# Shaping a nanobody against adenosylcobinamide kinase

Target, adenosylcobinamide kinase from Bacillota: MVLVIGGTGSGKLDYVKSLGYSQEEIADGLIDGRSVVYHLQNIVFDDPDRAPELLDVLLEKEVVVCDEVGSGIIPLSARERQAREATGRLCIQLAKHASRVVRLVCGIPTVIKG

Starting nanobody: QVQLQESGGGLVQAGGSLRLSCAASGNISRILFMGWYRQAPGKEREFVAGIGNIITGYADSVKGRFTISRDNAKNTVYLQMNSLKPEDTAVYYCAAYLLSDKKEYWGQGTQVTVSS

A model of the two together, with the target as the first chain:
Amino acid sequence: MVLVIGGTGSGKLDYVKSLGYSQEEIADGLIDGRSVVYHLQNIVFDDPDRAPELLDVLLEKEVVVCDEVGSGIIPLSARERQAREATGRLCIQLAKHASRVVRLVCGIPTVIKG
Amino acid sequence: QVQLQESGGGLVQAGGSLRLSCAASGNISRILFMGWYRQAPGKEREFVAGIGNIITGYADSVKGRFTISRDNAKNTVYLQMNSLKPEDTAVYYCAAYLLSDKKEYWGQGTQVTVSS
């Protein structure tokens, strides 16, 4: 499994497509039979308490894409804070087990693991 | 395991509306996401709409025209299809993704035909 991370609008979708994945292969904001999971942070927001249970299914995917959230002093709801924390914990476990981790900054991919 | 039964398909004129239903039974507490997919003759199956706990998602081609909703008391997911077009003609499938099984379960499909 390849983990792709980066800020909102950092070029993650274009990078995934450059690997040869079509739009039809990309599951956006949900998990189904498709091989690429996009917007993982939205899936965690849907049910933050369930996030740890997603690890095993996500590790069987070809690519998992998640926003890298740099939290400043922006006020968040309790649910938003819980989801952000759960996403961070899940991404640590994903990166630990991923064969490759790629970080996007300004459209530039950097392999940080693998 | 889950069993899915679709209903509500049929023939409708362009501009009309239909409401599809998908009743789920079995290990329904294990469902991560439910959704609607469709397949026109000679085409690949495509995502239409999906629903999780609180989030919904739509394919661009149906956004603003179709609405997915759920009745938890009946374990039923609905697809309200408005402003139907001939290109919406397809067999519509309900699907449920079970986390424990790491796979989708599918209904048998219901035909939707939109005449011009």
């Amino acid at each position: 499994m390849v983990l792709v991370i980066g800020g909102t609008g950092s070029g993650k979708l274009d990078y995934v497509k450059s690997l040869g994945y079509s739009q039809e292969e990309i599951a956006d904001g949900l998990i189904d039979g498709r091989s690429v999971v996009y917007h993982l942070q939205n899936i965690v927001f849907d049910d933050p308490d369930r996030a740890p249970e997603l690890l095993d299914v996500l590790l069987e995917k070809e690519v998992v894409v998640c926003d890298e959230v740099g939290s400043g002093i922006i006020p968040l709801s309790a649910r938003e804070r819980q989801a952000r924390e759960a996403t961070g914990r899940l991404c640590i476990q994903l990166a630990k087990h991923a064969s490759r981790v790629v970080r996007l900054v300004c459209g530039i991919p950097t392999v940080i693991k693998g | 395991q889950v069993q899915l039964q679709e209903s509500g398909g049929g023939l409708v004129q362009a501009g009309g509306s239909l409401r599809l239903s998908c009743a789920a039974s079995g290990n329904i507490s294990r469902i991560l996401f439910m959704g609607w997919y469709r397949q026109a003759p000679g085409k690949e199956r495509e995502f239409v709409a999906g629903i999780g706990n609180i989030i919904t998602g739509y394919a661009d081609s149906v956004k603003g025209r179709f609405t997915i909703s759920r009745d938890n008391a009946k374990n039923t997911v609905y697809l309200q299809m408005n402003s139907l077009k001939p290109e919406d003609t397809a067999v519509y499938y309900c699907a449920a993704y079970l986390l424990s099984d790491k796979k989708e379960y599918w209904g048998q499909g219901t035909q939707v035909t939109v005449s011009s």

The site combined a target loop, carrying hydrophobic L30 and I31 beside D32, with neighboring helices. These offered nonpolar surface at I43, L54 and V57 amid the charges of D46, R50, E53 and E60. The nanobody's CDR1 lay against the loop and helices, CDR2 met target D46, and CDR3 stretched from target D32 to E60.

All structures and binding outcomes here were computed predictions, and none was measured in an experiment. Numbering runs sequentially along each chain, without an antibody scheme, and residues below belong to the nanobody unless labeled as the target's. Each mutant was compared with the template, meaning the best design up to that point.

## CDR1, CDR2 and the hydrophobic patch

The first mutant combined F33->T and I55->L, which were predicted to be beneficial for binding. F33 had rested against target L30, I31 and I43. The smaller threonine kept target L30, reached target D32 and hydrogen-bonded to the backbone of target I31, something a phenyl ring cannot do. L55 preserved the backbone hydrogen bond to target D46 and added contact with target N42, while Y37 lost its bond to target D32. Either mutation could have supplied the gain, and both entered the template.

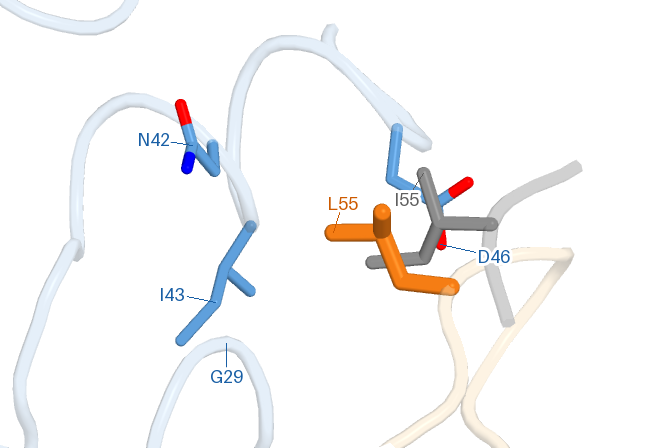
I55->L beside target G29, N42, I43 and D46, with the old side chain gray, the new one orange and target residues blue. Here and below, any dashes link polar atoms that lie close in one sampled model; the text goes by what most predictions agree on, which may be fewer bonds.

Relative to this template, a mutant with R30->M, T33->P, G50->I and N53->D was predicted to bind far worse. It could not be placed reliably on the target, so only the old contacts offered clues. Proline would remove the hydroxyl of T33, and aspartate would put a negative charge where N53 had bonded to target D46. Both were plausible liabilities, though neither was tested alone.

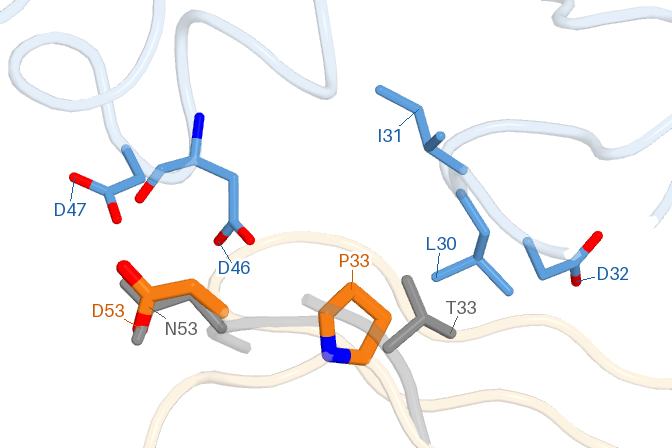
T33->P and N53->D, overlaid on the template's pose near target L30, I31, D32, D46 and D47.

In terms of predicted binding, S29->A, L32->T, Y97->R and L99->V together were a large step backward. Again no dependable pose emerged. L32, Y97 and L99 had between them covered target I31, L54 and V57, so shortening the leucines and swapping the ring for a charge probably left this hydrophobic patch poorly matched.

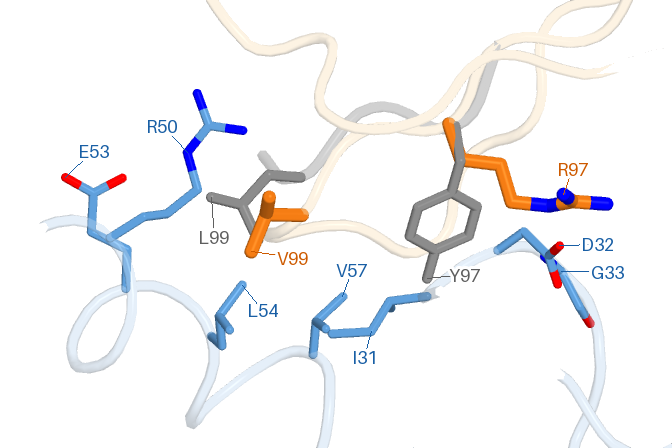
Y97->R and L99->V, overlaid on the template's pose near target I31, D32, E53, L54 and V57.

## CDR3 and the surrounding contacts

Following E104->F alone, the nanobody was predicted to bind much more weakly. E104 had touched target G33 while sitting near the like charge of target D32. Phenylalanine removed that apparent repulsion and contacted both residues, so the contacts did not explain the loss. A bulky hydrophobic ring may have been ill suited to this polar spot.

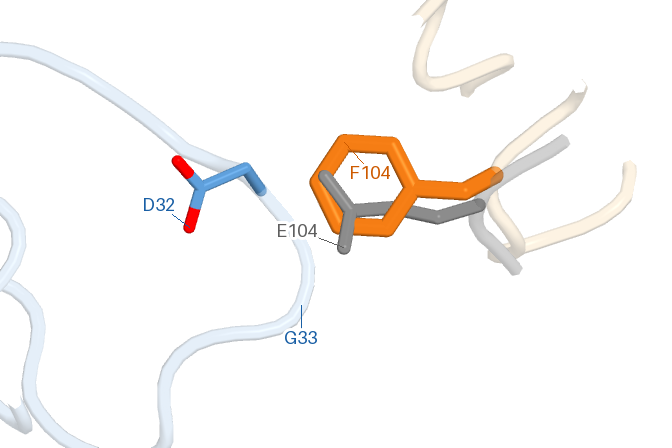
E104->F beside target D32 and G33.

Next came I31->V, L32->N, L55->I and L99->Q, and computed binding worsened sharply. The complex had no trustworthy geometry. Polar amides replaced L32, which had met target I31 and L54, and L99, which had met target V57, suggesting a loss of hydrophobic burial. The effect of restoring isoleucine at position 55 could not be separated from the rest.

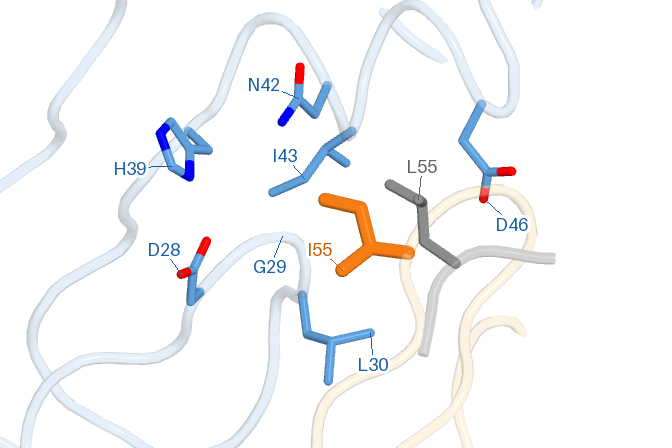
L55->I, overlaid on the template's pose near target G29, L30, N42, I43 and D46.

Incorporating E104->K reduced predicted affinity. A positive charge might seem a natural partner for target D32, but the lysine formed no salt bridge and only grazed target G33. Glutamate's fit against the loop apparently outweighed any repulsion, and E104 stayed.

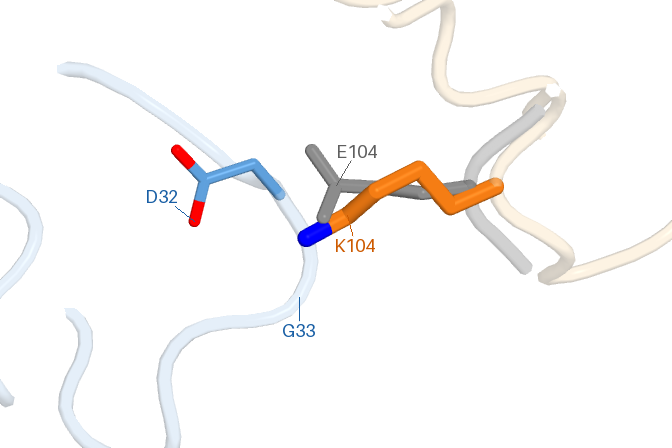
E104->K beside target D32 and G33.

As far as modeled binding went, L99->F was about neutral. Leucine had contacted target E53 and V57, whereas the ring lay against target R50, E53 and L54. S29 gained a backbone hydrogen bond to target R50, but Y97 lost target I31 and V57, and T33 lost target L30. The larger residue seemed to trade one set of contacts for another, and it was not kept.

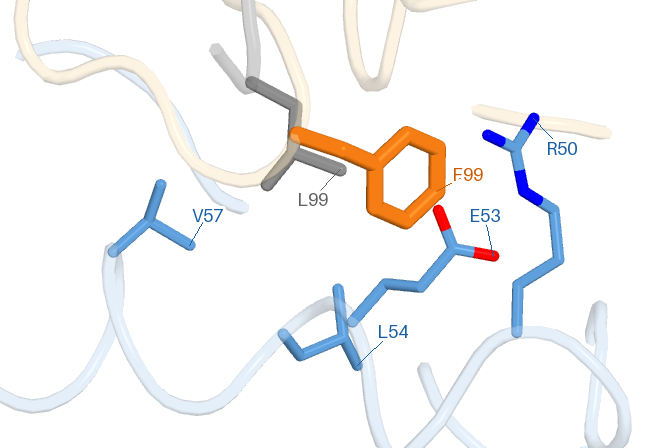
L99->F among target R50, E53, L54 and V57.

## Around target D46 and R50

Relative to the template, I54->N was predicted to bind better. Isoleucine had bonded to target D46 only through its backbone. Asparagine kept that bond, added a side-chain hydrogen bond and nestled against the aspartate. Nearby, N53 exchanged a bond from its backbone for one from its side chain to target D46, and L55 reached target I43. An amide can donate hydrogen bonds to a carboxylate, which probably explained the gain. This mutant became the template.

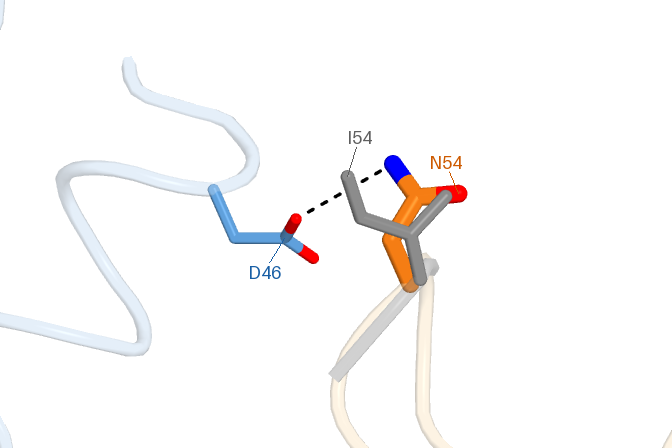
I54->N beside target D46.

In terms of predicted binding, N53->A with L99->M was neither a clear gain nor a loss. Alanine gave up the hydrogen bonds to target D46, methionine retained contact with target E53 and V57, and R30 gained a salt bridge to target E53. Either the N53 bonds were dispensable or other changes compensated. The template was unchanged.

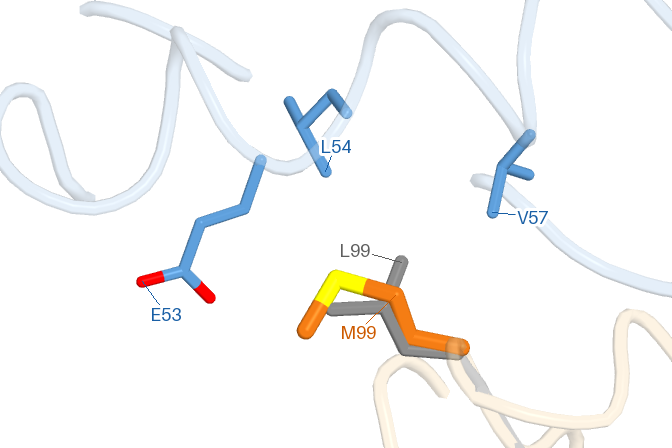
L99->M beside target E53, L54 and V57.

Following L32->D and Y97->L, the nanobody was expected to bind far more weakly. L32 had lain against target I31, R50 and L54, but aspartate found no lasting partner, even with that arginine nearby. L97 retained target I31 while losing target D32, G33 and V57. A new salt bridge from R30 to target D47 evidently could not offset the thinner coverage of the hydrophobic patch.

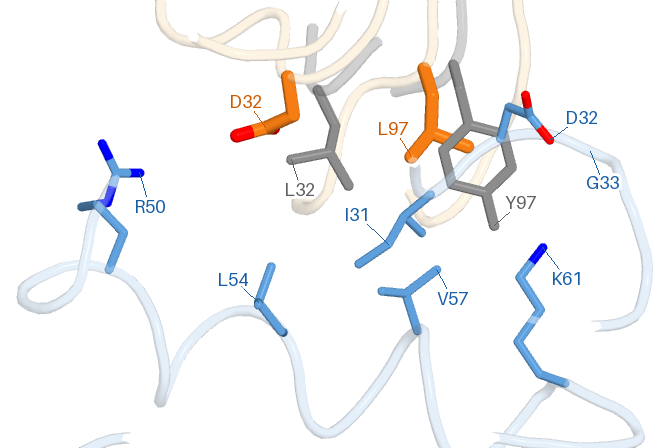
Y97->L and L32->D near target I31, D32, G33, R50, L54 and V57.

With G52->I and N54->R, predicted binding held roughly steady. Glycine had only brushed target L30, whereas isoleucine pressed against target L30 and R50. Arginine abandoned the bonds to target D46 and approached the like charge of target R79. A gain at position 52 may have balanced a loss at 54, and neither mutation was carried forward.

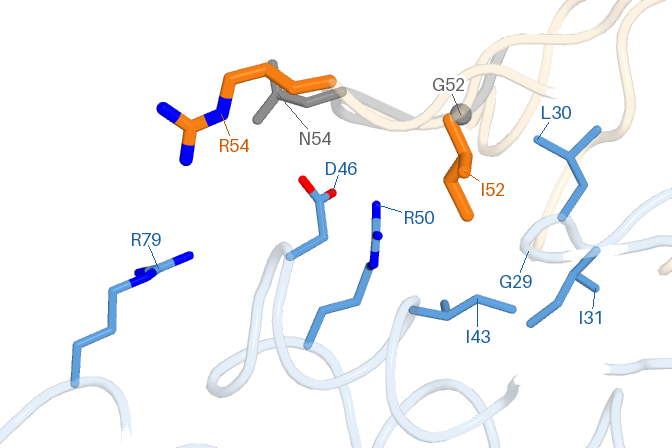
G52->I and N54->R with target L30, D46, R50 and R79.

Incorporating L32->F left predicted affinity about the same. The ring kept leucine's contacts with target I31, R50 and L54 and added target I43, while T33 slipped from target D32 and N54 sat less snugly against target D46. Position 32 thus appeared to tolerate extra hydrophobic bulk without profiting from it. Leucine stayed.

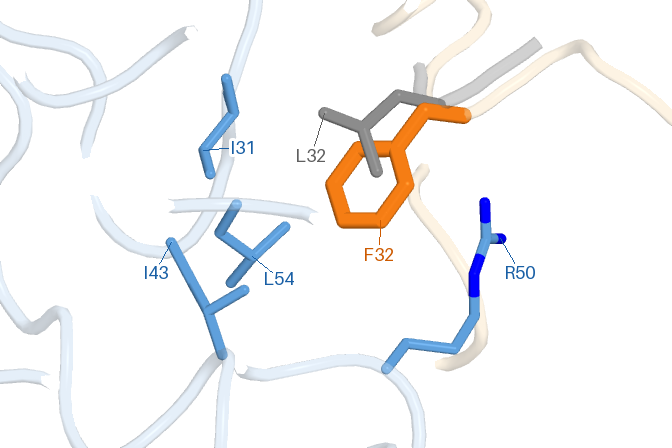
L32->F among target I31, I43, R50 and L54.

## CDR2 and the target loop around L30

For predicted binding, the combination of G50->Y, I51->Y, L55->F and L99->V was strongly detrimental. No reliable placement was found. G50 and I51 had only skimmed target L30, and L55 had fitted among target G29, N42, I43 and D46. The aromatic rings may have crowded or distorted CDR2, although shortening L99 could also have contributed.

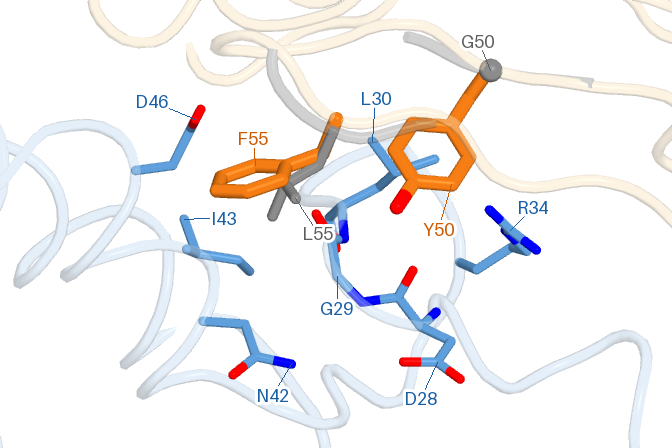
L55->F and G50->Y, overlaid on the template's pose near target G29, L30, R34, N42, I43 and D46.

Relative to the template, N54->I with T56->K was predicted to bind worse. Position 56 made no persistent contact before or after. Isoleucine kept the backbone bond to target D46 but lost the side-chain bond, while N53 lost a bond to the same aspartate and L55 left target I43. This largely undid the contacts gained with N54, making position 54 the likelier cause.

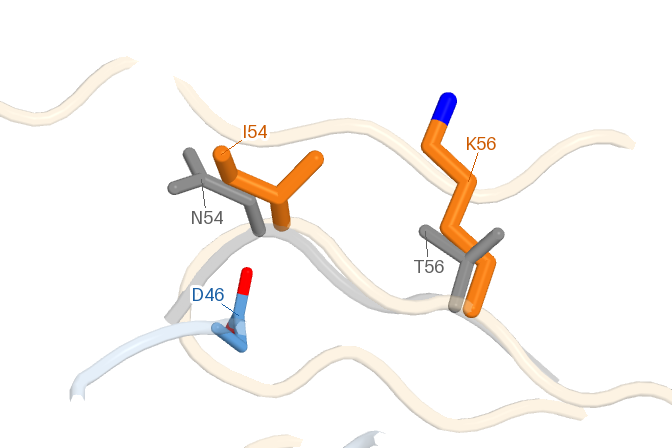
N54->I and T56->K with target D46.

In terms of computed binding, N53->F, N54->I, G57->K and E104->Q came out about level with the template. Positions 53 and 54 now hydrogen-bonded to target D46 only through their backbones. However, K57 formed a salt bridge with target D28 and leaned on target L30, which glycine had scarcely reached. Q104 shed the charge near target D32 and bonded to the backbone of target G33. These gains may have covered the loss of the asparagines, but the mutant was not adopted.

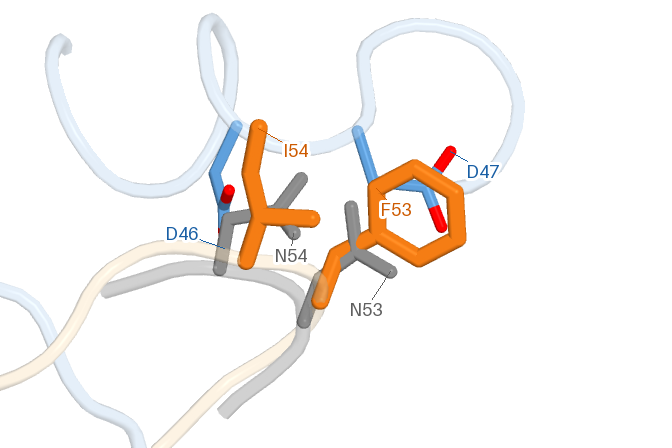
N53->F and N54->I beside target D46 and D47.

Following R30->S, G52->Q, G57->S and Y97->F, the nanobody was predicted to bind more strongly. Where the glycines had hardly met target L30, Q52 and S57 both settled against it, and they hydrogen-bonded to the backbones of target I31 and D28, respectively. F97 kept tyrosine's contacts, suggesting that the hydroxyl was unnecessary, and S30 gave up only a glancing contact with target E53. Elsewhere, the F47 backbone bonded to target E24 and E104 to the backbone of target G33, while N53 and N54 lost some of their hold on target D46. A fuller grip on the loop was a plausible cause, though no mutation was isolated. All four entered the template.

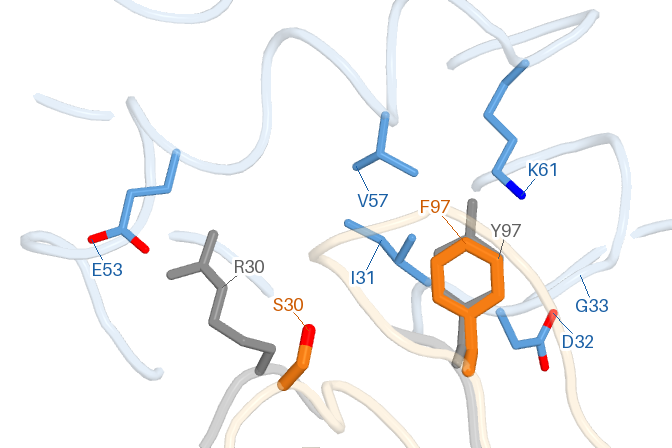
Y97->F and R30->S with target I31, D32, G33, E53, V57 and K61.

With L32->V, N53->S, S57->A and F97->L, modeled binding worsened. Valine only just reached target I31, R50 and L54, alanine lost the bond to the backbone of target D28, and L97 no longer touched target G33. S53 still bonded to target D46, but N54 did not. Several small losses probably added up, and the mutant was set aside.

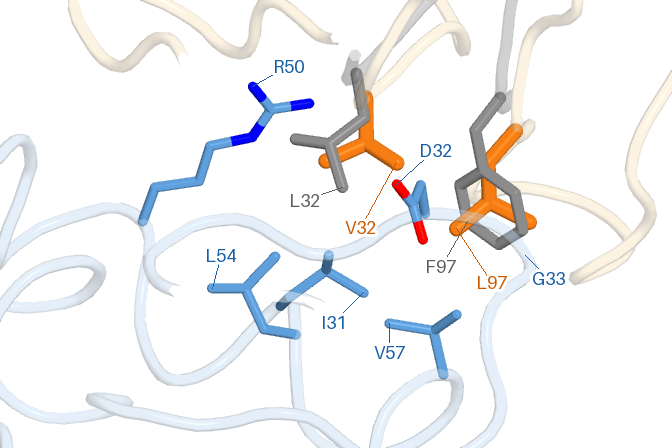
F97->L and L32->V near target I31, D32, G33, R50, L54 and V57.

## The interface as a whole

The best design carried R30->S, F33->T, G52->Q, I54->N, I55->L, G57->S and Y97->F, and was predicted to bind far better than the starting nanobody.

Its sequence: QVQLQESGGGLVQAGGSLRLSCAASGNISSILTMGWYRQAPGKEREFVAGIQNNLTSYADSVKGRFTISRDNAKNTVYLQMNSLKPEDTAVYYCAAFLLSDKKEYWGQGTQVTVSS

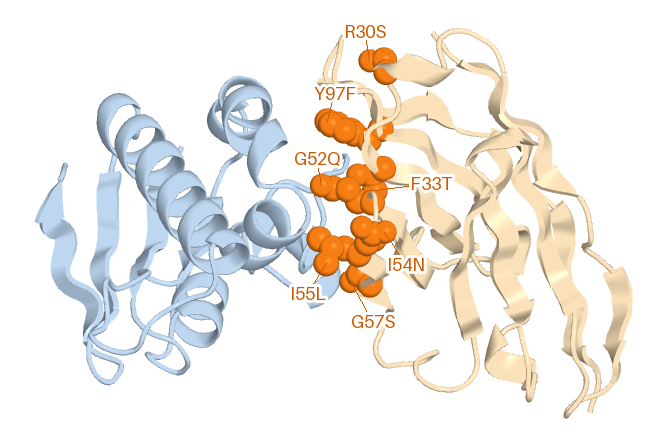
The final complex, with the target pale blue, the nanobody pale orange and side chains that differ from the start as orange spheres.

The predictions favored a hydrophobic center over target I31, L54 and V57: leucine or phenylalanine at position 32, an aromatic ring at 97, and leucine, methionine or phenylalanine at 99. Around it, they favored neutral polar side chains, with T33, Q52 and S57 bonding to the target loop's backbone while covering target L30, and N54 bonding to target D46. Of these, only N54 showed a benefit on its own, and neighboring position 53 seemed more permissive. L55 against target I43 and a salt bridge from K102 to target E60 rounded out the interface, although K102 was never varied.

The predictions disfavored combinations that put short or polar residues at 32 or 99, removed the ring at 97, or placed bulky residues at 50 alongside other CDR2 mutations. At 104 they favored keeping glutamate, with glutamine tolerated in one combination, and avoiding phenylalanine or lysine despite the nearby negative charge of target D32.